Biochemist: How does a binder grip a surface where nonpolar side chains lie among lysines and glutamates, whose charges are costly to take out of water? That is the problem at this site on a DUF1611 domain-containing protein from a Candidatus Woesearchaeota archaeon.

Target: MHPCAPPLFKKKIEEIYLNFLRIFLGMIEHYSFGEFIVDGKRFESNIVLLGKTVKPARYLPGHDLTLEDIKPLVDFEPEVIIIGTGAYGVMKVKDEIKRYVEERGIKLIIAETKKACDKYNELLRKGVKVAAFLHNTC

Starting nanobody: QVKLEESGGGLVQAGGSLRLSCAASGSISRILVIGWFRQAPGKEREFVADILSSGRYTYYADSVKGRFTIYRDNYKNTVYLQMNSLKPEDTAVYYCNAEGYVTLNEYWGQGTQVTVSS

Here is the predicted structure of the unmutated complex.
């Protein structure tokens, strides 16, 4: 019963698996109201994405994004910043934040979180250096 | 608003080359990406290539990689699609498309016909 599985077959599977992991790093696998799945992890919070890195982000009690919230994204020096404004677009992005980002030569996208997720995945897949703040709920 | 005008289409024999141009005008400071789609008779519109406004990131459909090159002219706000080694299956109406920021507004040109004869 010793398998006749050749070493090449085992190595090819490992290579496919490792390549699959690299393709999926930072990709948003799921979003619905109150739930993100990224890198196989479930987030019930807002999230920040810096290229292929994801972490939980601050709760926004007033639905207002602040310069402090955006600063880590700006410091990442991406080509594009994406702000997801929630499932229904309730989060507000003040002109001060828009100016802060644009004055630094970074392109800013503001969209409802579902559309923001789709755009983030698209740009990441294209190899664009992208960062995001995604509001999870309203 | 953004206005897109395509040019450079025409009739060419297989193996030949054409260069399409897409001139952008209007509120062009807010363009994120400009690219090309094509639609053959009886088929769905399909992605061909695009380029971010910075010029640094290009992306190609598998069917055109190695044959088509997208690039921009910073002085004319014009994006070009150099199409080499053309095949009859490249025959289609080619549409320029732009996507804007801060909101993701989409803009389309009227299209230019490319016909590749065998």
């Amino acid at each position: 019963m010793h398998p006749c599985a050749p070493p090449l077959f085992k190595k090819k599977i490992e290579e496919i698996y490792l390549n699959f992991l690299r393709i999926f790093l930072g990709m948003i696998e799921h979003y619905s109201f109150g739930e993100f799945i990224v890198d196989g992890k479930r987030f019930e919070s807002n999230i920040v994405l810096l290229g292929k890195t994801v972490k939980p982000a601050r709760y926004l009690p007033g639905h207002d994004l602040t310069l402090e919230d955006i600063k880590p994204l700006v410091d990442f020096e991406p080509e594009v910043i994406i702000i997801g404004t929630g499932a229904y677009g309730v989060m507000k992005v003040k002109d001060e934040i828009k100016r802060y980002v644009e004055e630094r030569g970074i392109k800013l996208i503001i969209a409802e979180t579902k559309k923001a997720c789709d755009k983030y995945n698209e740009l990441l897949r294209k190899g664009v250096k992208v960062a995001a703040f995604l509001h999870n709920t309203c | 608003q953004v206005k897109l005008e395509e040019s450079g289409g025409g009739l060419v024999q297989a193996g030949g080359s054409l260069r399409l141009s897409c001139a952008a005008s209007g509120s062009i400071s807010r363009i994120l990406v400009i690219g090309w789609f094509r639609q053959a008779p009886g088929k769905e519109r399909e992605f061909v290539a695009d380029i971010l406004s910075s010029g640094r990131y290009t992306y190609y459909a598998d069917s055109v990689k190695g044959r088509f090159t997208i690039y921009r002219d910073n002085y004319k706000n014009t994006v070009y699609l150099q199409m080499n080694s053309l095949k009859p299956e490249d025959t289609a109406v080619y549409y320029c498309n732009a996507e804007g920021y801060v909101t993701l507004n989409e803009y389309w040109g009227q299209g230019t016909q490319v016909t590749v004869s065998s």

Structural biologist: Every structure and every verdict on binding here comes from computation, with no experiment behind it. Numbering runs sequentially along each chain, without an antibody scheme. Each trial makes replacements in the reference, the best nanobody so far, and is compared with it.

Biochemist: What does D50H do in CDR2?

Structural biologist: Computed binding goes down sharply. The binder's D50 forms a salt bridge with target K126, despite lying near the like-charged target E122. The variant has no reliable placement, but I infer that keeping the bridge matters more than relieving the repulsion.

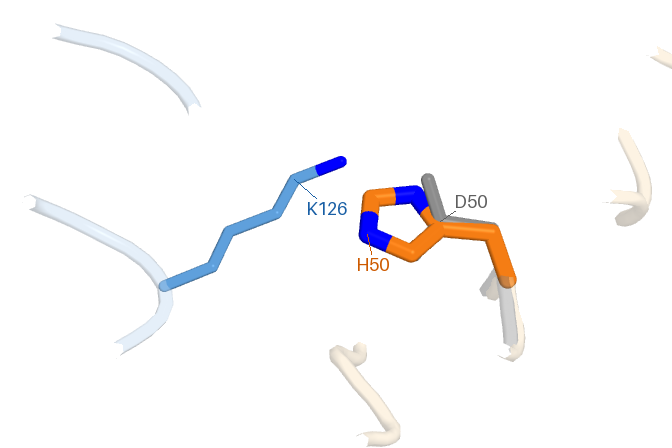
D50H laid onto the earlier design's pose beside target K126, with the old side chain gray, the new one orange and the target blue. The close-ups each come from a single predicted structure, whose polar contacts are dashed; only those that persist from model to model count as bonds in the text.

Biochemist: And L104H, in CDR3?

Structural biologist: It ranks far worse. The leucine rests against target I109, K115 and K119, and with histidine the pose becomes uncertain. Lysines have long hydrocarbon stems, so this patch may suit an aliphatic side chain better than a polar ring.

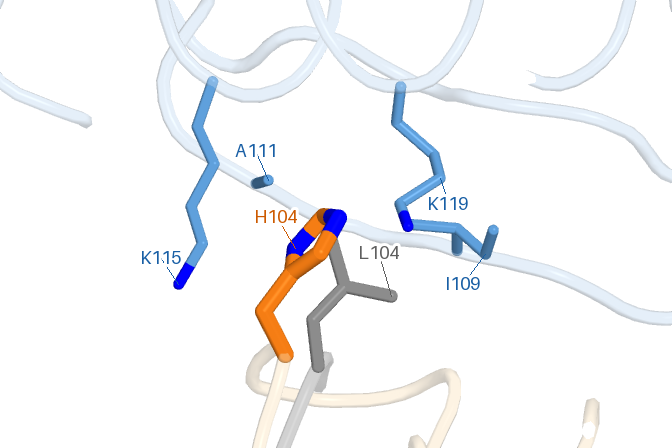
L104H laid onto the earlier design's pose, with target I109, A111, K115 and K119.

Biochemist: What about L104V?

Structural biologist: That is also predicted to bind far worse, with no dependable pose. Valine is nonpolar but shorter, so reaching target I109 and the lysines probably takes leucine's length too.

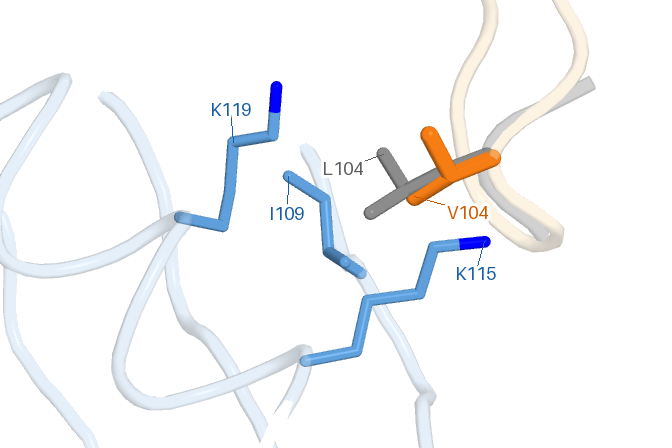
L104V with target I109, K115 and K119.

Biochemist: How does R30Y fare in CDR1?

Structural biologist: It underperforms in silico. The arginine pairs with E102 on a target helix, a salt bridge that neutral tyrosine cannot make. That is the likely cost, though the variant's contacts are uncertain.

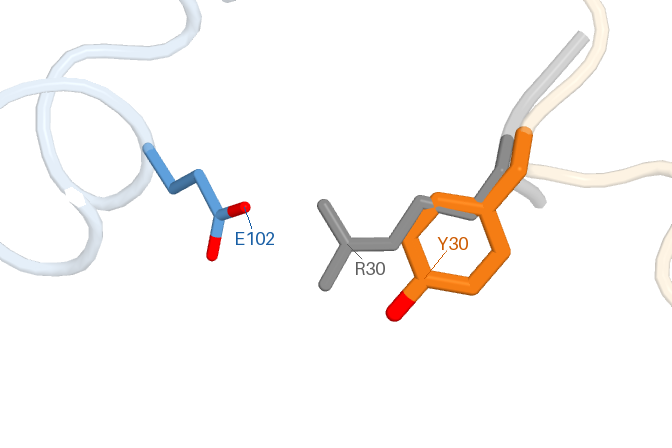
R30Y with target E102.

Biochemist: What happens with V102P in CDR3?

Structural biologist: Computed binding goes up, and this becomes the reference. Both residues lie against I110 on a target strand and share a backbone hydrogen bond with it, which proline can accept through its carbonyl. The unchanged contacts don't explain the gain; perhaps proline holds the loop in a suitable shape.

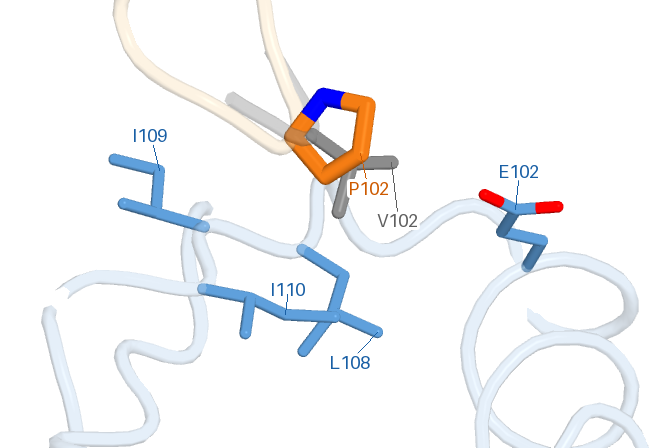
V102P with target E102, L108, I109 and I110.

Biochemist: And D50Y?

Structural biologist: It ranks far worse and cannot be placed with confidence. Like histidine, tyrosine puts a bulkier ring where a carboxylate faces target K126. Either lost charge or added bulk could account for both results.

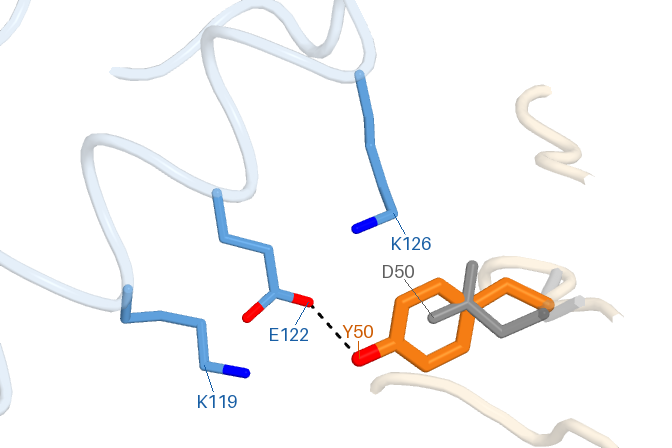
D50Y with target K119, E122 and K126.

Biochemist: What about V33F/T103Y, spanning CDR1 and CDR3?

Structural biologist: The pair outperforms the reference in silico, and both are carried forward. The binder's V33 has no lasting contact, whereas F33 reaches target L123 and K126. Its T103 only grazes target I110 and K115, whereas Y103 leans on I110 and hydrogen-bonds to target K98. Binder L52 loses contact with target V128. The rings plausibly fill unused space, but this trial cannot divide the credit.

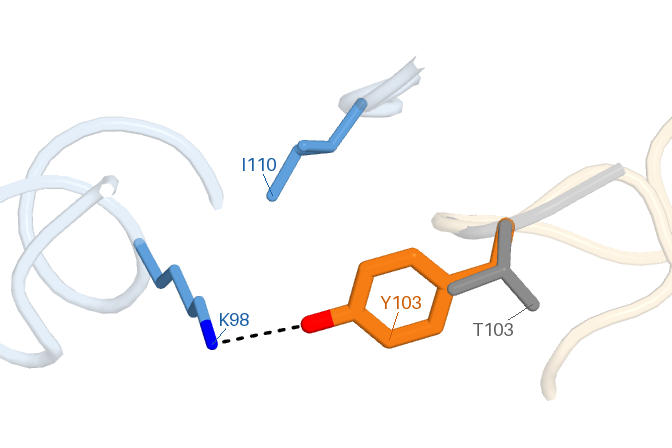
T103Y with target K98 and I110.

Biochemist: How does P102L/L104M compare?

Structural biologist: It is predicted to bind worse. Binder L102 keeps the contacts with target I110 and adds packing and a backbone hydrogen bond with target L108. Binder M104 retains target I109 and K119 but loses K115. That loss or greater flexibility may outweigh the additions, though neither replacement is tested alone.

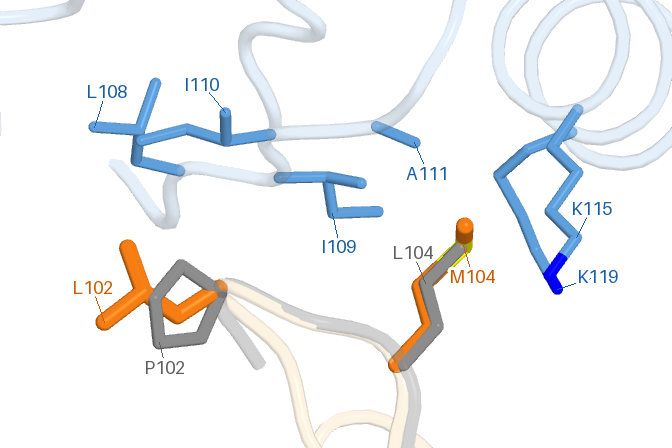
P102L/L104M with target L108, I109, I110, A111, K115 and K119.

Biochemist: What does L32Y do in CDR1?

Structural biologist: Computed binding goes down a long way. Tyrosine keeps leucine's contacts with target K107 and I109 and adds a hydrogen bond to target K119, so the contacts don't explain it. The larger, more polar ring may fit poorly.

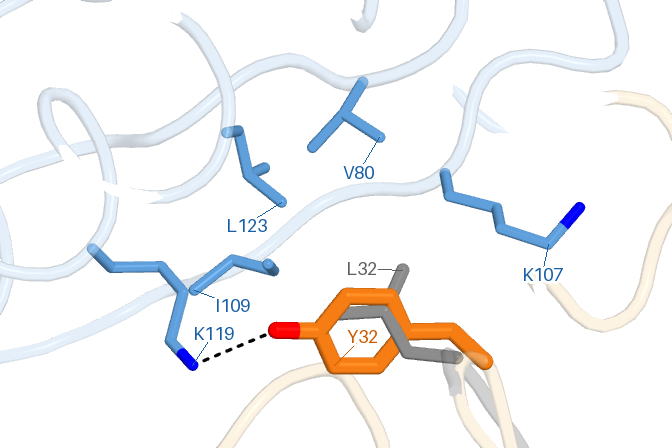
L32Y with target V80, K107, I109, K119 and L123.

Biochemist: And R56I/Y101H, in CDR2 and CDR3?

Structural biologist: That ranks worse. Binder R56 forms a salt bridge with target E79, while isoleucine finds no stable partner. At binder position 101, either ring touches target K107. The missing bridge is the obvious suspect, but histidine could contribute.

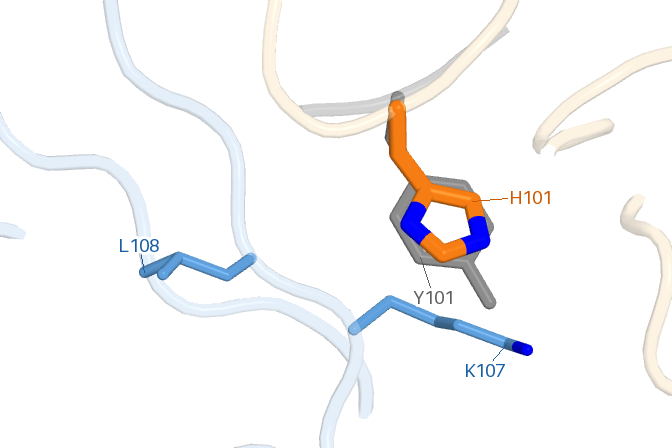
Y101H with target K107 and L108.

Biochemist: What comes of L32I/E99K?

Structural biologist: It underperforms badly in silico, leaving no trustworthy pose. In CDR3, E99 forms a salt bridge with target K119 while sitting near target E122, and lysine would turn that bridge into repulsion. Isoleucine's different branching might also disturb the fit against target K107 and I109. I cannot separate the effects.

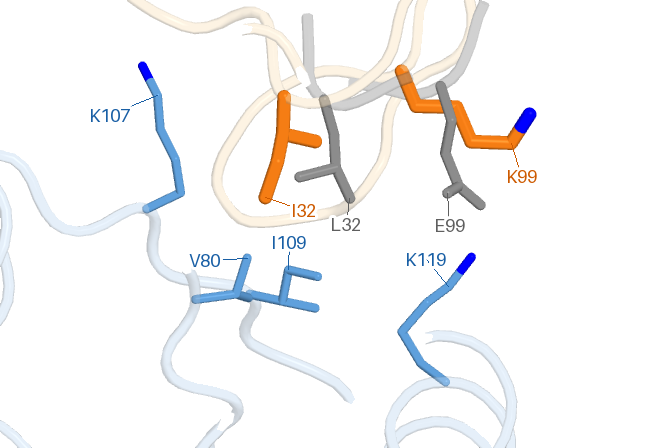
L32I/E99K with target V80, K107, I109 and K119.

Biochemist: What about G100L in CDR3?

Structural biologist: It is predicted to bind better and becomes the reference. Neither residue consistently touches the target, so contacts offer no explanation. Replacing a flexible glycine might restrict the loop, but that is conjecture.

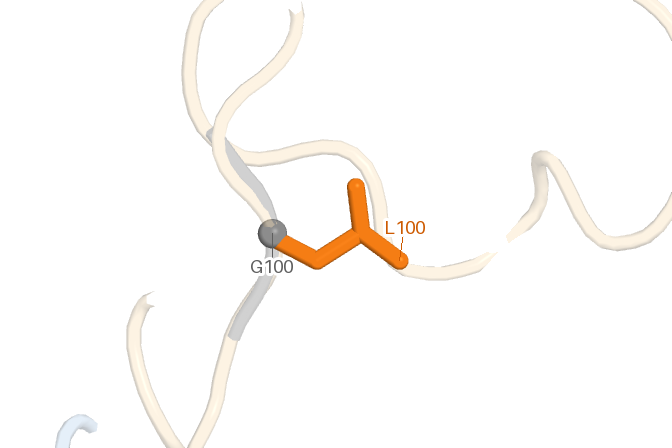
G100L, with no target residue close enough to draw.

Biochemist: How does Y57K/Y59W fare in CDR2?

Structural biologist: Computed binding goes down. Binder Y57 lies across the target's loop residues E79, G127 and V128, and lysine trades that for a salt bridge with E79. Binder W59 keeps tyrosine's contact with target K126, hydrogen-bonds to its backbone and reaches V128. Meanwhile, binder L52, S54 and R56 all lose their hold on E79, so the new contacts seem to come at the expense of an existing network.

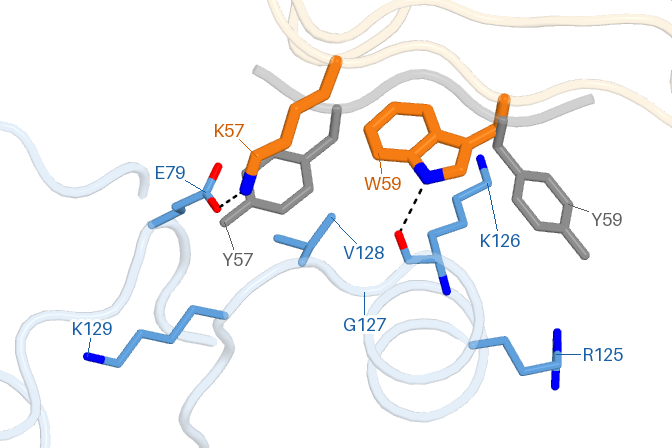
Y57K/Y59W with target E79, R125, K126, G127, V128 and K129.

Biochemist: And L52I, in the same loop?

Structural biologist: It ranks better and is kept in the reference. Both isomers sit against target E79, so the contacts leave the gain unexplained. Branching closer to the backbone may suit the local shape.

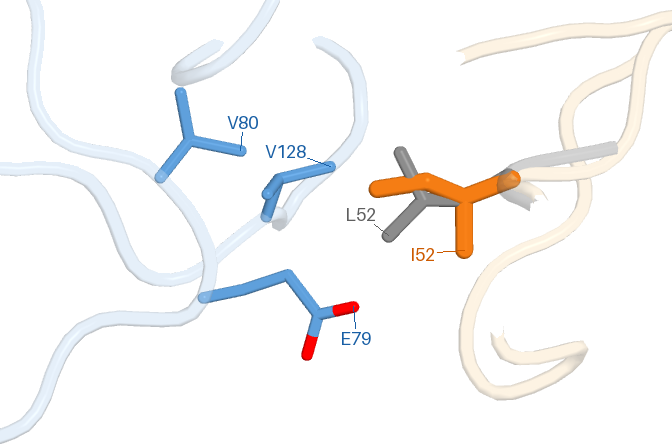
L52I with target E79, V80 and V128.

Biochemist: What does the reversion F33V do?

Structural biologist: It underperforms in silico. Phenylalanine meets target L123, while valine merely brushes target K126. Binder L32 loses target K107, and binder I52 loses target E79. The hydrogen bond from binder Y57 moves from the target's K129 backbone to E79, and binder Y59 gains one to target R125. This isolates a benefit of F33 in the current reference, possibly from seating the neighboring residues.

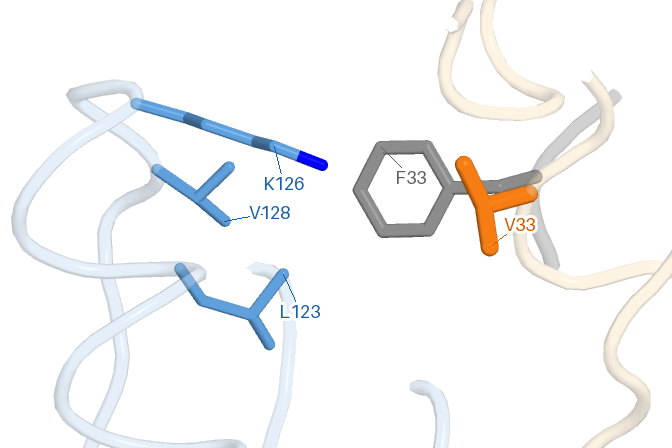
F33V with target L123, K126 and V128.

Biochemist: And Y57F?

Structural biologist: It is predicted to bind worse. The ring still covers target E79, G127 and V128, and binder I52 gains contact with V128, but the hydrogen bond to the target's K129 backbone disappears. Since only the hydroxyl is removed, that bond probably matters.

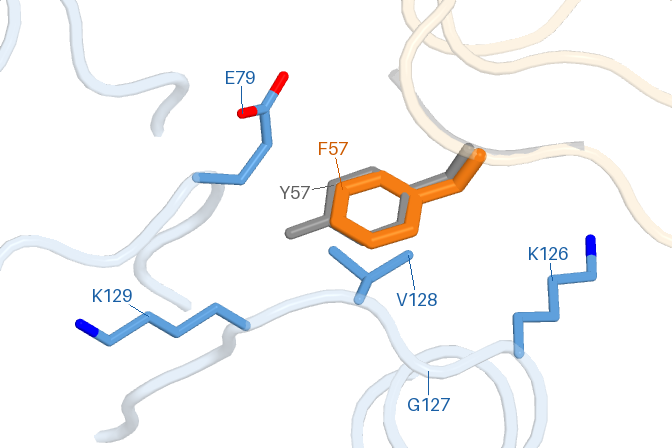
Y57F with target E79, K126, G127, V128 and K129.

Biochemist: Which design is best overall?

Structural biologist: The one carrying V33F/L52I/G100L/V102P/T103Y. It ranks far better than the start, and its interface is predicted with confidence.

Final nanobody: QVKLEESGGGLVQAGGSLRLSCAASGSISRILFIGWFRQAPGKEREFVADIISSGRYTYYADSVKGRFTIYRDNYKNTVYLQMNSLKPEDTAVYYCNAELYPYLNEYWGQGTQVTVSS

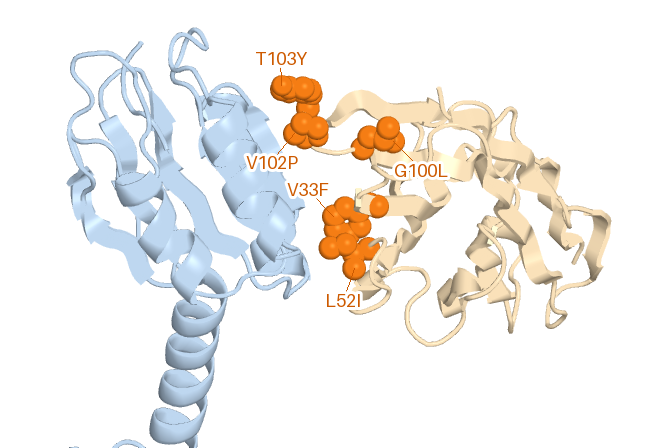
The final complex, with the target pale blue, the binder pale orange and side chains that differ from the start as orange spheres.

Biochemist: So what does this target want from a binder?

Structural biologist: The predictions favor matched charges around closely fitted nonpolar contacts. The binder's R30 and R56 meet target E102 and E79, while its D50 and E99 meet target K126 and K119, although the evidence for R56 and E99 comes from paired replacements.

Along the target strand, they favor leucines at binder positions 32 and 104 against I109, and proline at 102 against I110. Binder Y103 adds a hydrogen bond to target K98, with its separate worth untested. Elsewhere on the binder, they prefer phenylalanine at 33 facing target L123, isoleucine at 52 beside target E79, tyrosine at 57 with its hydroxyl available to the target backbone, and leucine over glycine at 100.

They disfavor removing or reversing the paired charges, putting rings at binder positions 32 or 50, shortening L104 or making it polar, and disturbing the network around target E79. An added hydrogen bond or salt bridge does not by itself mean better predicted binding.